User: Which surface of this Tigriopus californicus carbohydrate sulfotransferase does the 70-residue minibinder cover?

Target: MLDLSRRAEELPENAFKMIFVRHPLKRLVSAYVEKFVKTQEKNFIQPLKEFIRNQNAETLEINFPIFIKFVIHEMQRYRLSYGTHHWIPYTSLCQICQTRLDFIGHLETLNEDAELLIELFPKLKKFIPTKRNNISDQTLHNTALHNDPNQTQNYFSQLDNKTRQDLLLIYKLDCSIFGYDCNEFW

Starting binder: FIFADDDDDFESAPFVVVIPLDDDEAQELALKMLADGLAALLAIFGGDDDEEKVKKYKKEFKELQKKYNS

In silico complex, binder last:
Amino acid sequence: MLDLSRRAEELPENAFKMIFVRHPLKRLVSAYVEKFVKTQEKNFIQPLKEFIRNQNAETLEINFPIFIKFVIHEMQRYRLSYGTHHWIPYTSLCQICQTRLDFIGHLETLNEDAELLIELFPKLKKFIPTKRNNISDQTLHNTALHNDPNQTQNYFSQLDNKTRQDLLLIYKLDCSIFGYDCNEFW
Amino acid sequence: FIFADDDDDFESAPFVVVIPLDDDEAQELALKMLADGLAALLAIFGGDDDEEKVKKYKKEFKELQKKYNS
Repeated sequence: MLDLSRRAEELPENAFKMIFVRHPLKRLVSAYVEKFVKTQEKNFIQPLKEFIRNQNAETLEINFPIFIKFVIHEMQRYRLSYGTHHWIPYTSLCQICQTRLDFIGHLETLNEDAELLIELFPKLKKFIPTKRNNISDQTLHNTALHNDPNQTQNYFSQLDNKTRQDLLLIYKLDCSIFGYDCNEFW
Repeated sequence: FIFADDDDDFESAPFVVVIPLDDDEAQELALKMLADGLAALLAIFGGDDDEEKVKKYKKEFKELQKKYNS
């Protein structure tokens, strides 16, 4: 994991600071699917399996509710595992995200935000591949798929009310700062 | 400074960019890296199964990141 707190202290004084973010709950689903369903790399899997064993669970099966309980456990105890930068709140991950940012982009509106960046830095236009100009309909389709509220809602519907309330408390600051509705998927 | 995680997952890892404003060479490198990062994000969210484009832009981004940080 990169040490973003040190990079914030080493930043040039006269610099434009930006981040691209996505809805924290969509980010959680993506991290779960990619790291715990698809790739299952040992460094991601072993800490979660250890958590499951310590809960004296009847099954060692990894599922979305157990992953969320693991995230809550890590955040409440500040005992962060390998790969946590994929799921912990942005505001917990980097101090620069809590300081003055000059630009906040959202993956849900990537095309519009990229156009704003080109207005701020016209040189950026010549570095962006021209093929992109011919795929505007494709960009809209993919944005809709990654923003599909039914898929995200289906994952979060598996959580009991206690787990939901604990999760929402953890991500409240991210939703507030970056302009998301944390209750959107219930 | 441009921060994107080494593990190639732009969908969940933070994409943070710092563009120096008073060093033209560093600014140009930062803008090239930003363009490659945006191109990778657009290819991922652009909806086709063009894994070659995603690989290409991620590779170009990582190569520029090494130069910027060296």

Model: It covers an exposed strand edge, target Phe16 to Phe20, by pairing a strand of its own with it. The binder's first helix lies across hydrophobic target residues, including Leu110, Phe121 and Phe127, while an acidic loop reaches target Lys35 and His86. All structures here are computed, and every verdict on binding is a prediction from the modeled interface, not a measurement.

User: Binder Glu11 hydrogen-bonds to target Arg22 and His146, and binder Phe45 touches target Leu107 and His146. Say we introduce E11Q and F45Y. Gain, loss, or no real change?

Model: No real change is predicted. Gln11 loses those hydrogen bonds, while Tyr45 meets target Leu107 and Leu110. The separate effects are unknown, and the start remains the working design.

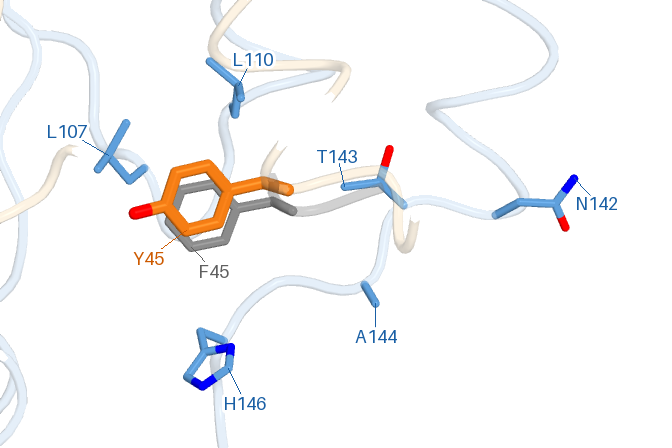
F45Y near target Leu107, Leu110 and His146, with the old side chain gray, the new one orange and target residues blue. Here and below, any dashes link polar atoms that lie close in one sampled model; only those that persist from model to model count as bonds in the text.

User: Binder Asp5 touches target His85, and binder Asp22 touches target Asn14. How do D5Q and D22E together change affinity?

Model: They probably leave it unchanged. Gln5 has no lasting contact, and the longer Glu22 hydrogen-bonds to target Asn14, but binder Glu11 loses its bond to target His146. These shifts may cancel.

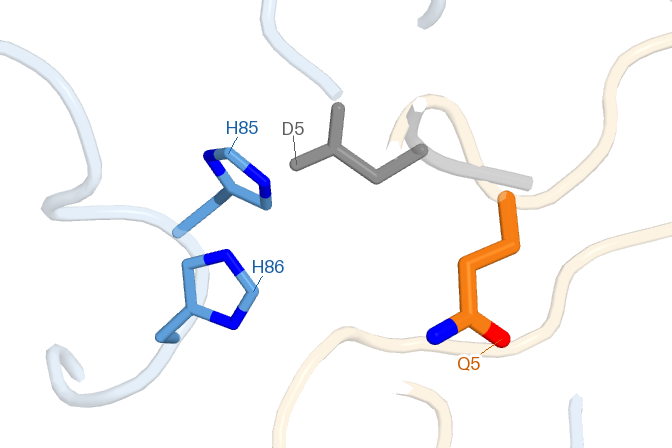
D5Q with target His85 and His86.

User: Binder Phe3 has no stable partner. Can the F3Y variant out-bind the working design?

Model: No, it is predicted to tie. Tyr3 reaches target Leu2 and Leu4, but contacts from a presumably flexible tail may be worth little.

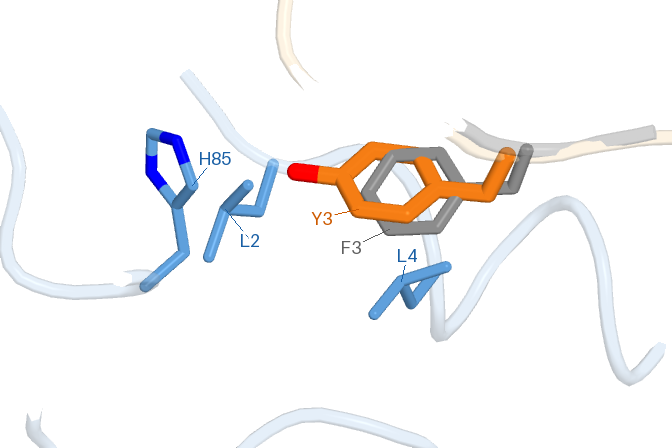
F3Y with target Leu2, Leu4 and His85.

User: E11T replaces the glutamate bonded to target Arg22 and His146. Which binds more strongly, variant or working design?

Model: Neither; they look equivalent in the model. Thr11 keeps the backbone bond to Arg22 and rests against His146, suggesting that the negative charge is dispensable.

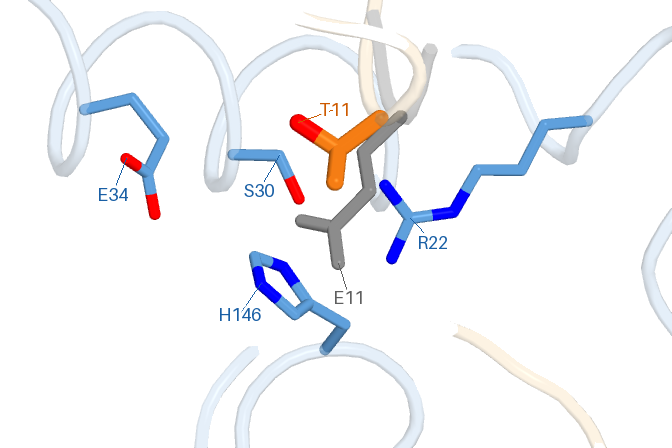
E11T with target Arg22 and His146.

User: Binder Asp9 forms a salt bridge with target Lys35 and touches His86. With D9N, is it gain, loss, or no real change?

Model: No real change is expected. Neutral Asn9 gives up the bridge and contacts target Glu34. Water may compete for that charge pair, limiting its value.

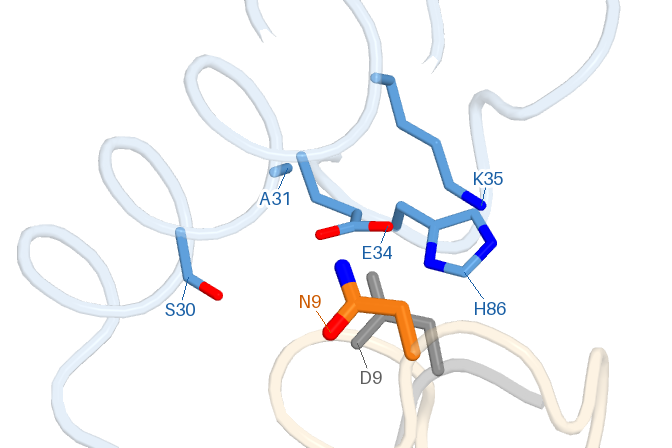
D9N with target Glu34, Lys35 and His86.

User: Binder Phe15 meets target Phe20 through both backbone hydrogen bonding and packing. What does F15K do to affinity?

Model: It probably lowers it, so the mutation is dropped. Lys15 keeps both interactions, but binder Glu11 loses its bonds to target Arg22 and His146. A flexible, charged chain likely suits this hydrophobic spot less than a ring does.

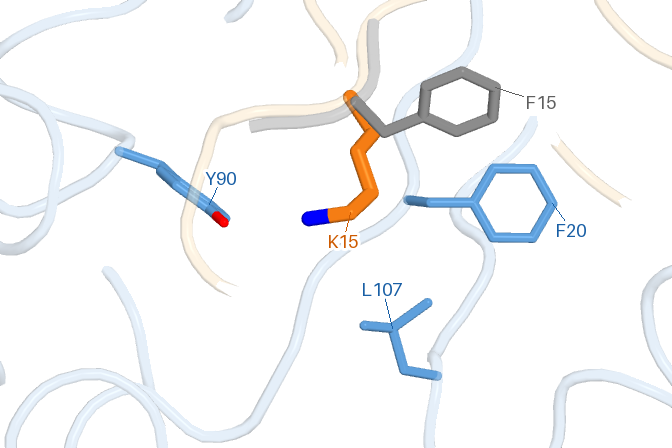
F15K with target Phe20, Tyr90 and Leu107.

User: Binder Leu42 lies against target Leu110. Can L42K beat the working design?

Model: No, the prediction is a tie. Lys42 touches target Leu110 and Ile135, though binder Leu41 loses Leu110. Lysine's hydrocarbon stem may substitute for leucine here.

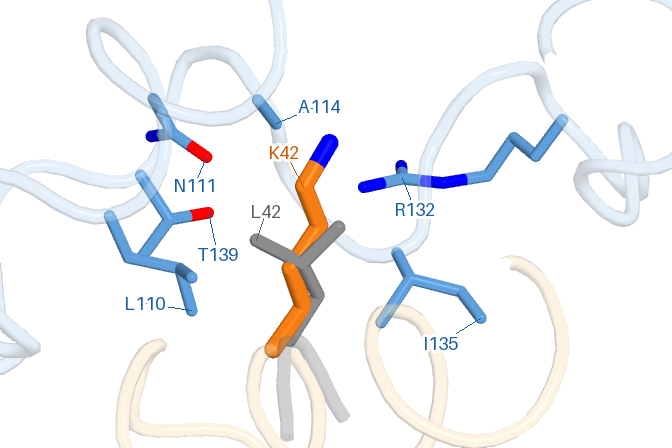
L42K with target Leu110 and Ile135.

User: Binder Lys53, in the second helix, makes no consistent contact. How does K53E rank against the working design?

Model: The variant appears stronger in the model and becomes the working design. Glu53 forms salt bridges with target Lys131 and Arg132, as does binder Asp48, and binder Ala39 now touches Arg132. Reversing the charge likely turns repulsion from this basic loop into attraction.

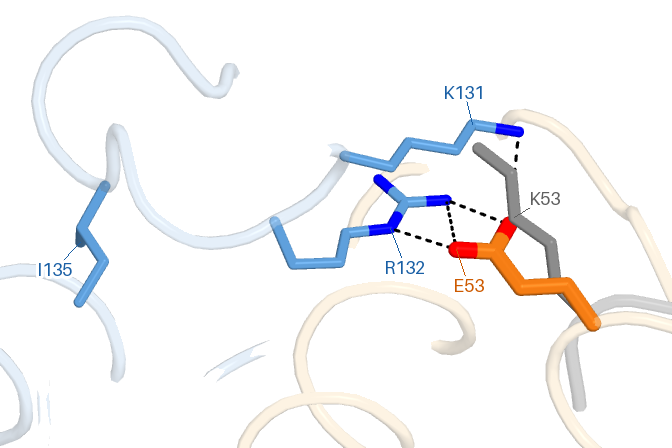
K53E with target Lys131, Arg132 and Ile135.

User: Binder Pro14 sits against target Tyr90 and Leu93. Say we add P14V. Gain, loss, or no real change?

Model: No real change is predicted. Val14 retains only Tyr90, and the preceding loop loses some contact with target His85 and His86. Another compact nonpolar residue apparently suffices.

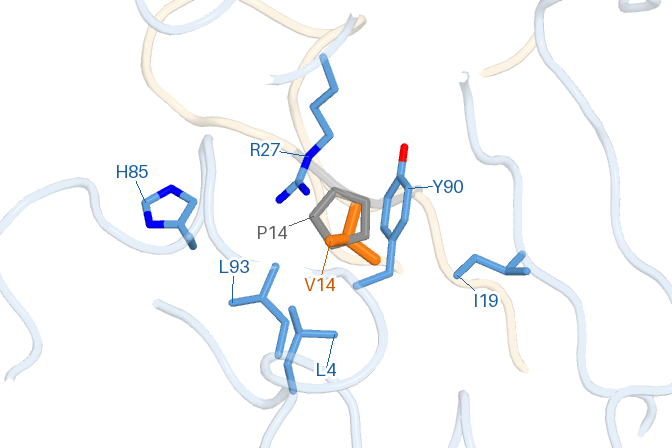
P14V with target Tyr90 and Leu93.

User: Binder Ala35 touches target Phe127 and Ile128, and binder Tyr57 touches target Pro129 and Arg132. How do A35Y and Y57W together affect affinity?

Model: They probably lower it, and neither is kept. Tyr35 adds a hydrogen bond to the backbone of target Phe127, but Trp57 disengages, and binder Glu28 and Leu31 lose Phe127. Added bulk may displace the helices, though either mutation could be responsible.

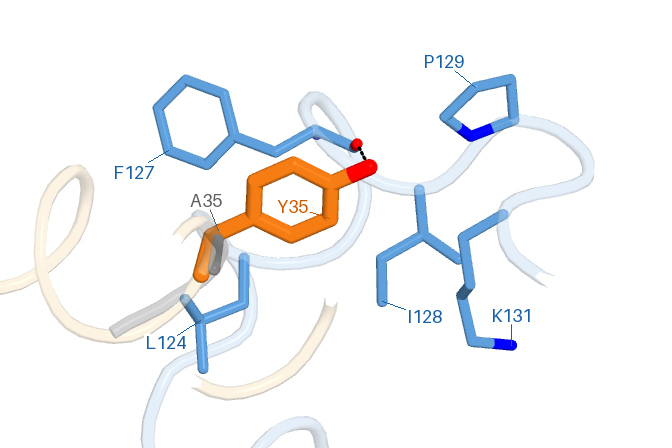
A35Y with target Phe127, Ile128 and Pro129.

User: Binder Pro20, ending the strand, only grazes target Pro12, Asn14 and Ala15. Can P20A out-bind the working design?

Model: No, it is predicted to fall far short. Ala20 still brushes Pro12 and Asn14, so local contacts explain little. Farther off, binder Ala39 and Tyr57 lose target Arg132, and binder Asp48 loses its bridge to target Lys131. Proline's rigidity may help position the helices.

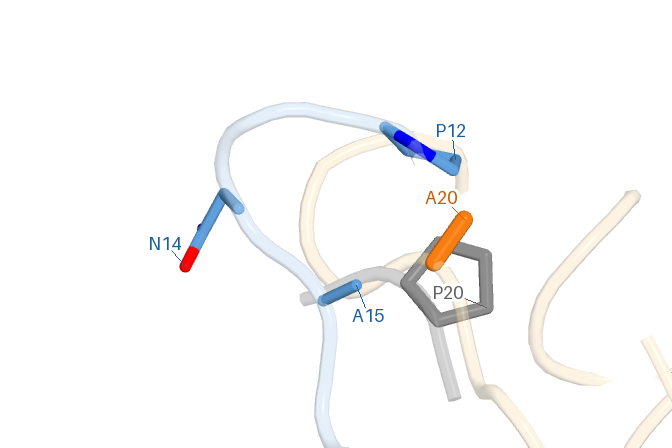
P20A with target Pro12, Asn14 and Ala15.

User: Binder Glu11 now only skims target Arg22, Ser30 and Leu145. Binder Ser12 hydrogen-bonds to target Arg27 and His86 and touches Ala31. Which binds more strongly, E11K with S12T or the working design?

Model: The variant is predicted to be stronger and becomes the working design. Lys11 restores the backbone bond to target Arg22 and forms a salt bridge with Glu34, despite nearby Lys38. Thr12 keeps serine's interactions and adds target Ser30. Charge pairing and an extra methyl may both help, but neither mutation is isolated.

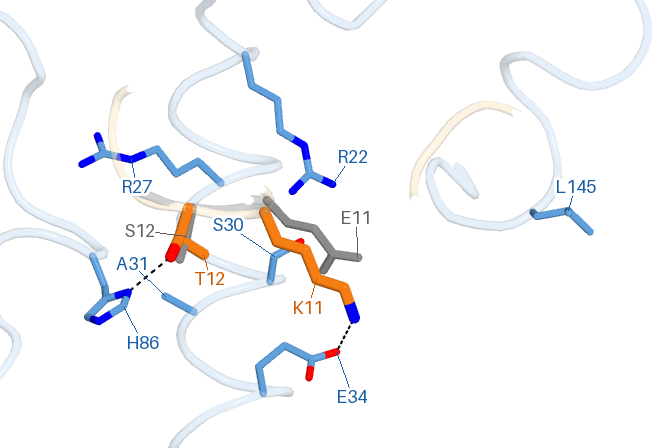
E11K and S12T with target Arg22, Arg27, Ser30, Glu34 and His86.

User: Binder Phe3 now touches target Leu2 and Leu4. In this setting, is F3Y a gain, a loss, or no real change?

Model: No real change is expected. Tyr3 keeps Leu2 and trades Leu4 for target His85, so the hydroxyl again seems to offer little.

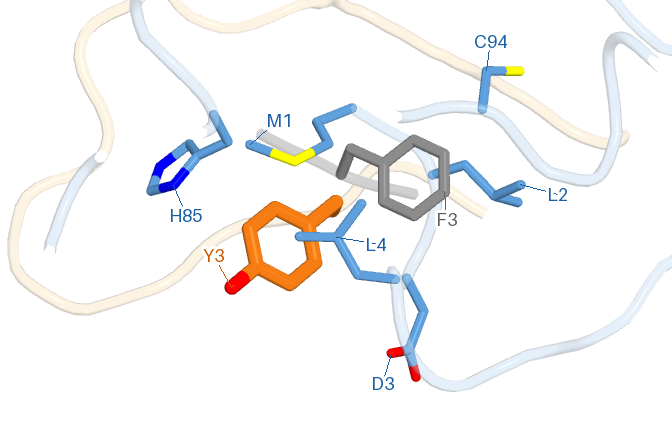
F3Y with target Leu2, Leu4 and His85.

User: F3I replaces that same ring, and I19L alters a binder residue that pairs with target Phe16 and touches Phe121. How does the combination change affinity?

Model: It probably lowers it sharply, and both are dropped. Ile3 keeps only target Leu4. Leu19 retains its contacts and adds target Met18, yet binder Pro20, Ala39 and Leu41 lose target Pro12, Arg132 and Phe20, respectively. Isoleucine's branching may suit the strand better, but the lost ring could also matter.

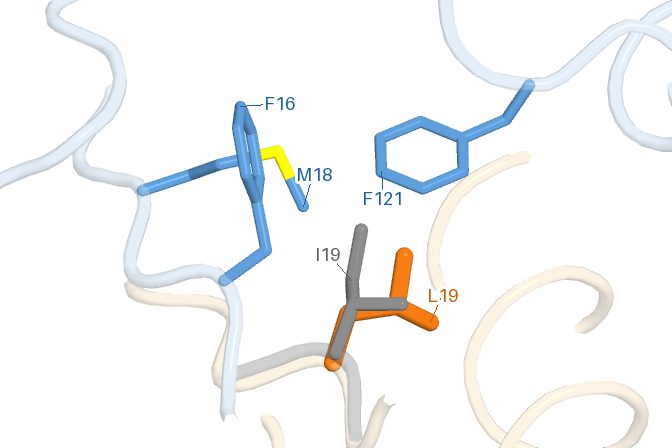
I19L with target Phe16, Met18 and Phe121.

User: Binder Asp5 now has no regular partner. Can D5P beat the working design?

Model: No, it falls far short in the prediction. Pro5 also has no partner, and the same contacts with target Pro12, Arg132 and Phe20 disappear. Since glutamine was tolerated earlier alongside D22E, proline's backbone restriction is a plausible cause, though the local contacts don't show it.

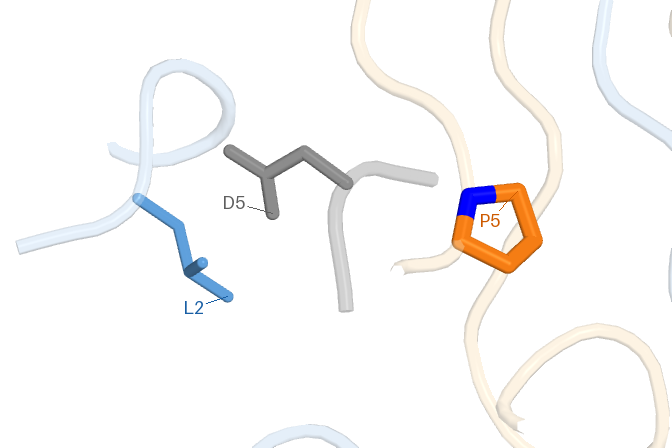
D5P with target Leu2.

User: Which design is best overall, and what does this target want?

Model: The best carries K53E, E11K and S12T, and is predicted to bind far better than the start, with a confidently modeled interface.

Final binder: FIFADDDDDFKTAPFVVVIPLDDDEAQELALKMLADGLAALLAIFGGDDDEEEVKKYKKEFKELQKKYNS

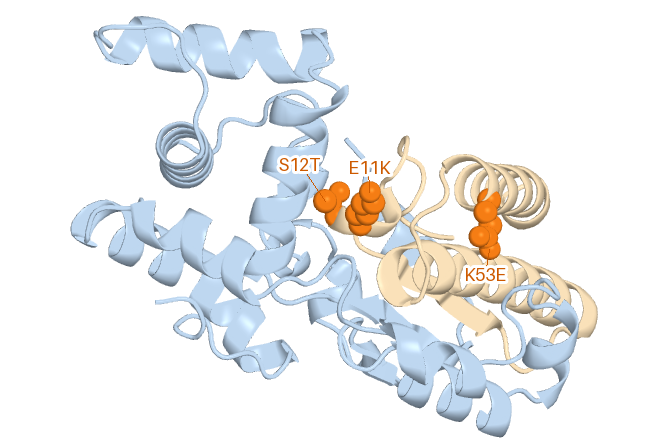
The final complex, with the target pale blue, the binder pale orange and side chains that differ from the start as orange spheres.

The predictions favor a nonpolar binder strand, including Phe15, Val17 and Ile19, paired with target Phe16 to Phe20 and ending in Pro20. Beside it, binder Leu31, Leu34, Ala35, Leu38 and Leu41 cover the hydrophobic patch around target Phe20, Leu110, Leu124 and Phe127.

At the edges, they favor an acid at binder position 53 facing target Lys131 and Arg132, and Lys11 together with Thr12 facing target Glu34 and His86. Binder positions 9, 14 and 42 look more forgiving.

They disfavor lysine at binder position 15, alanine at 20, proline at 5, and the pairs A35Y with Y57W and F3I with I19L. Even residues with little direct contact deserve care, because they may hold the rest of the interface in place.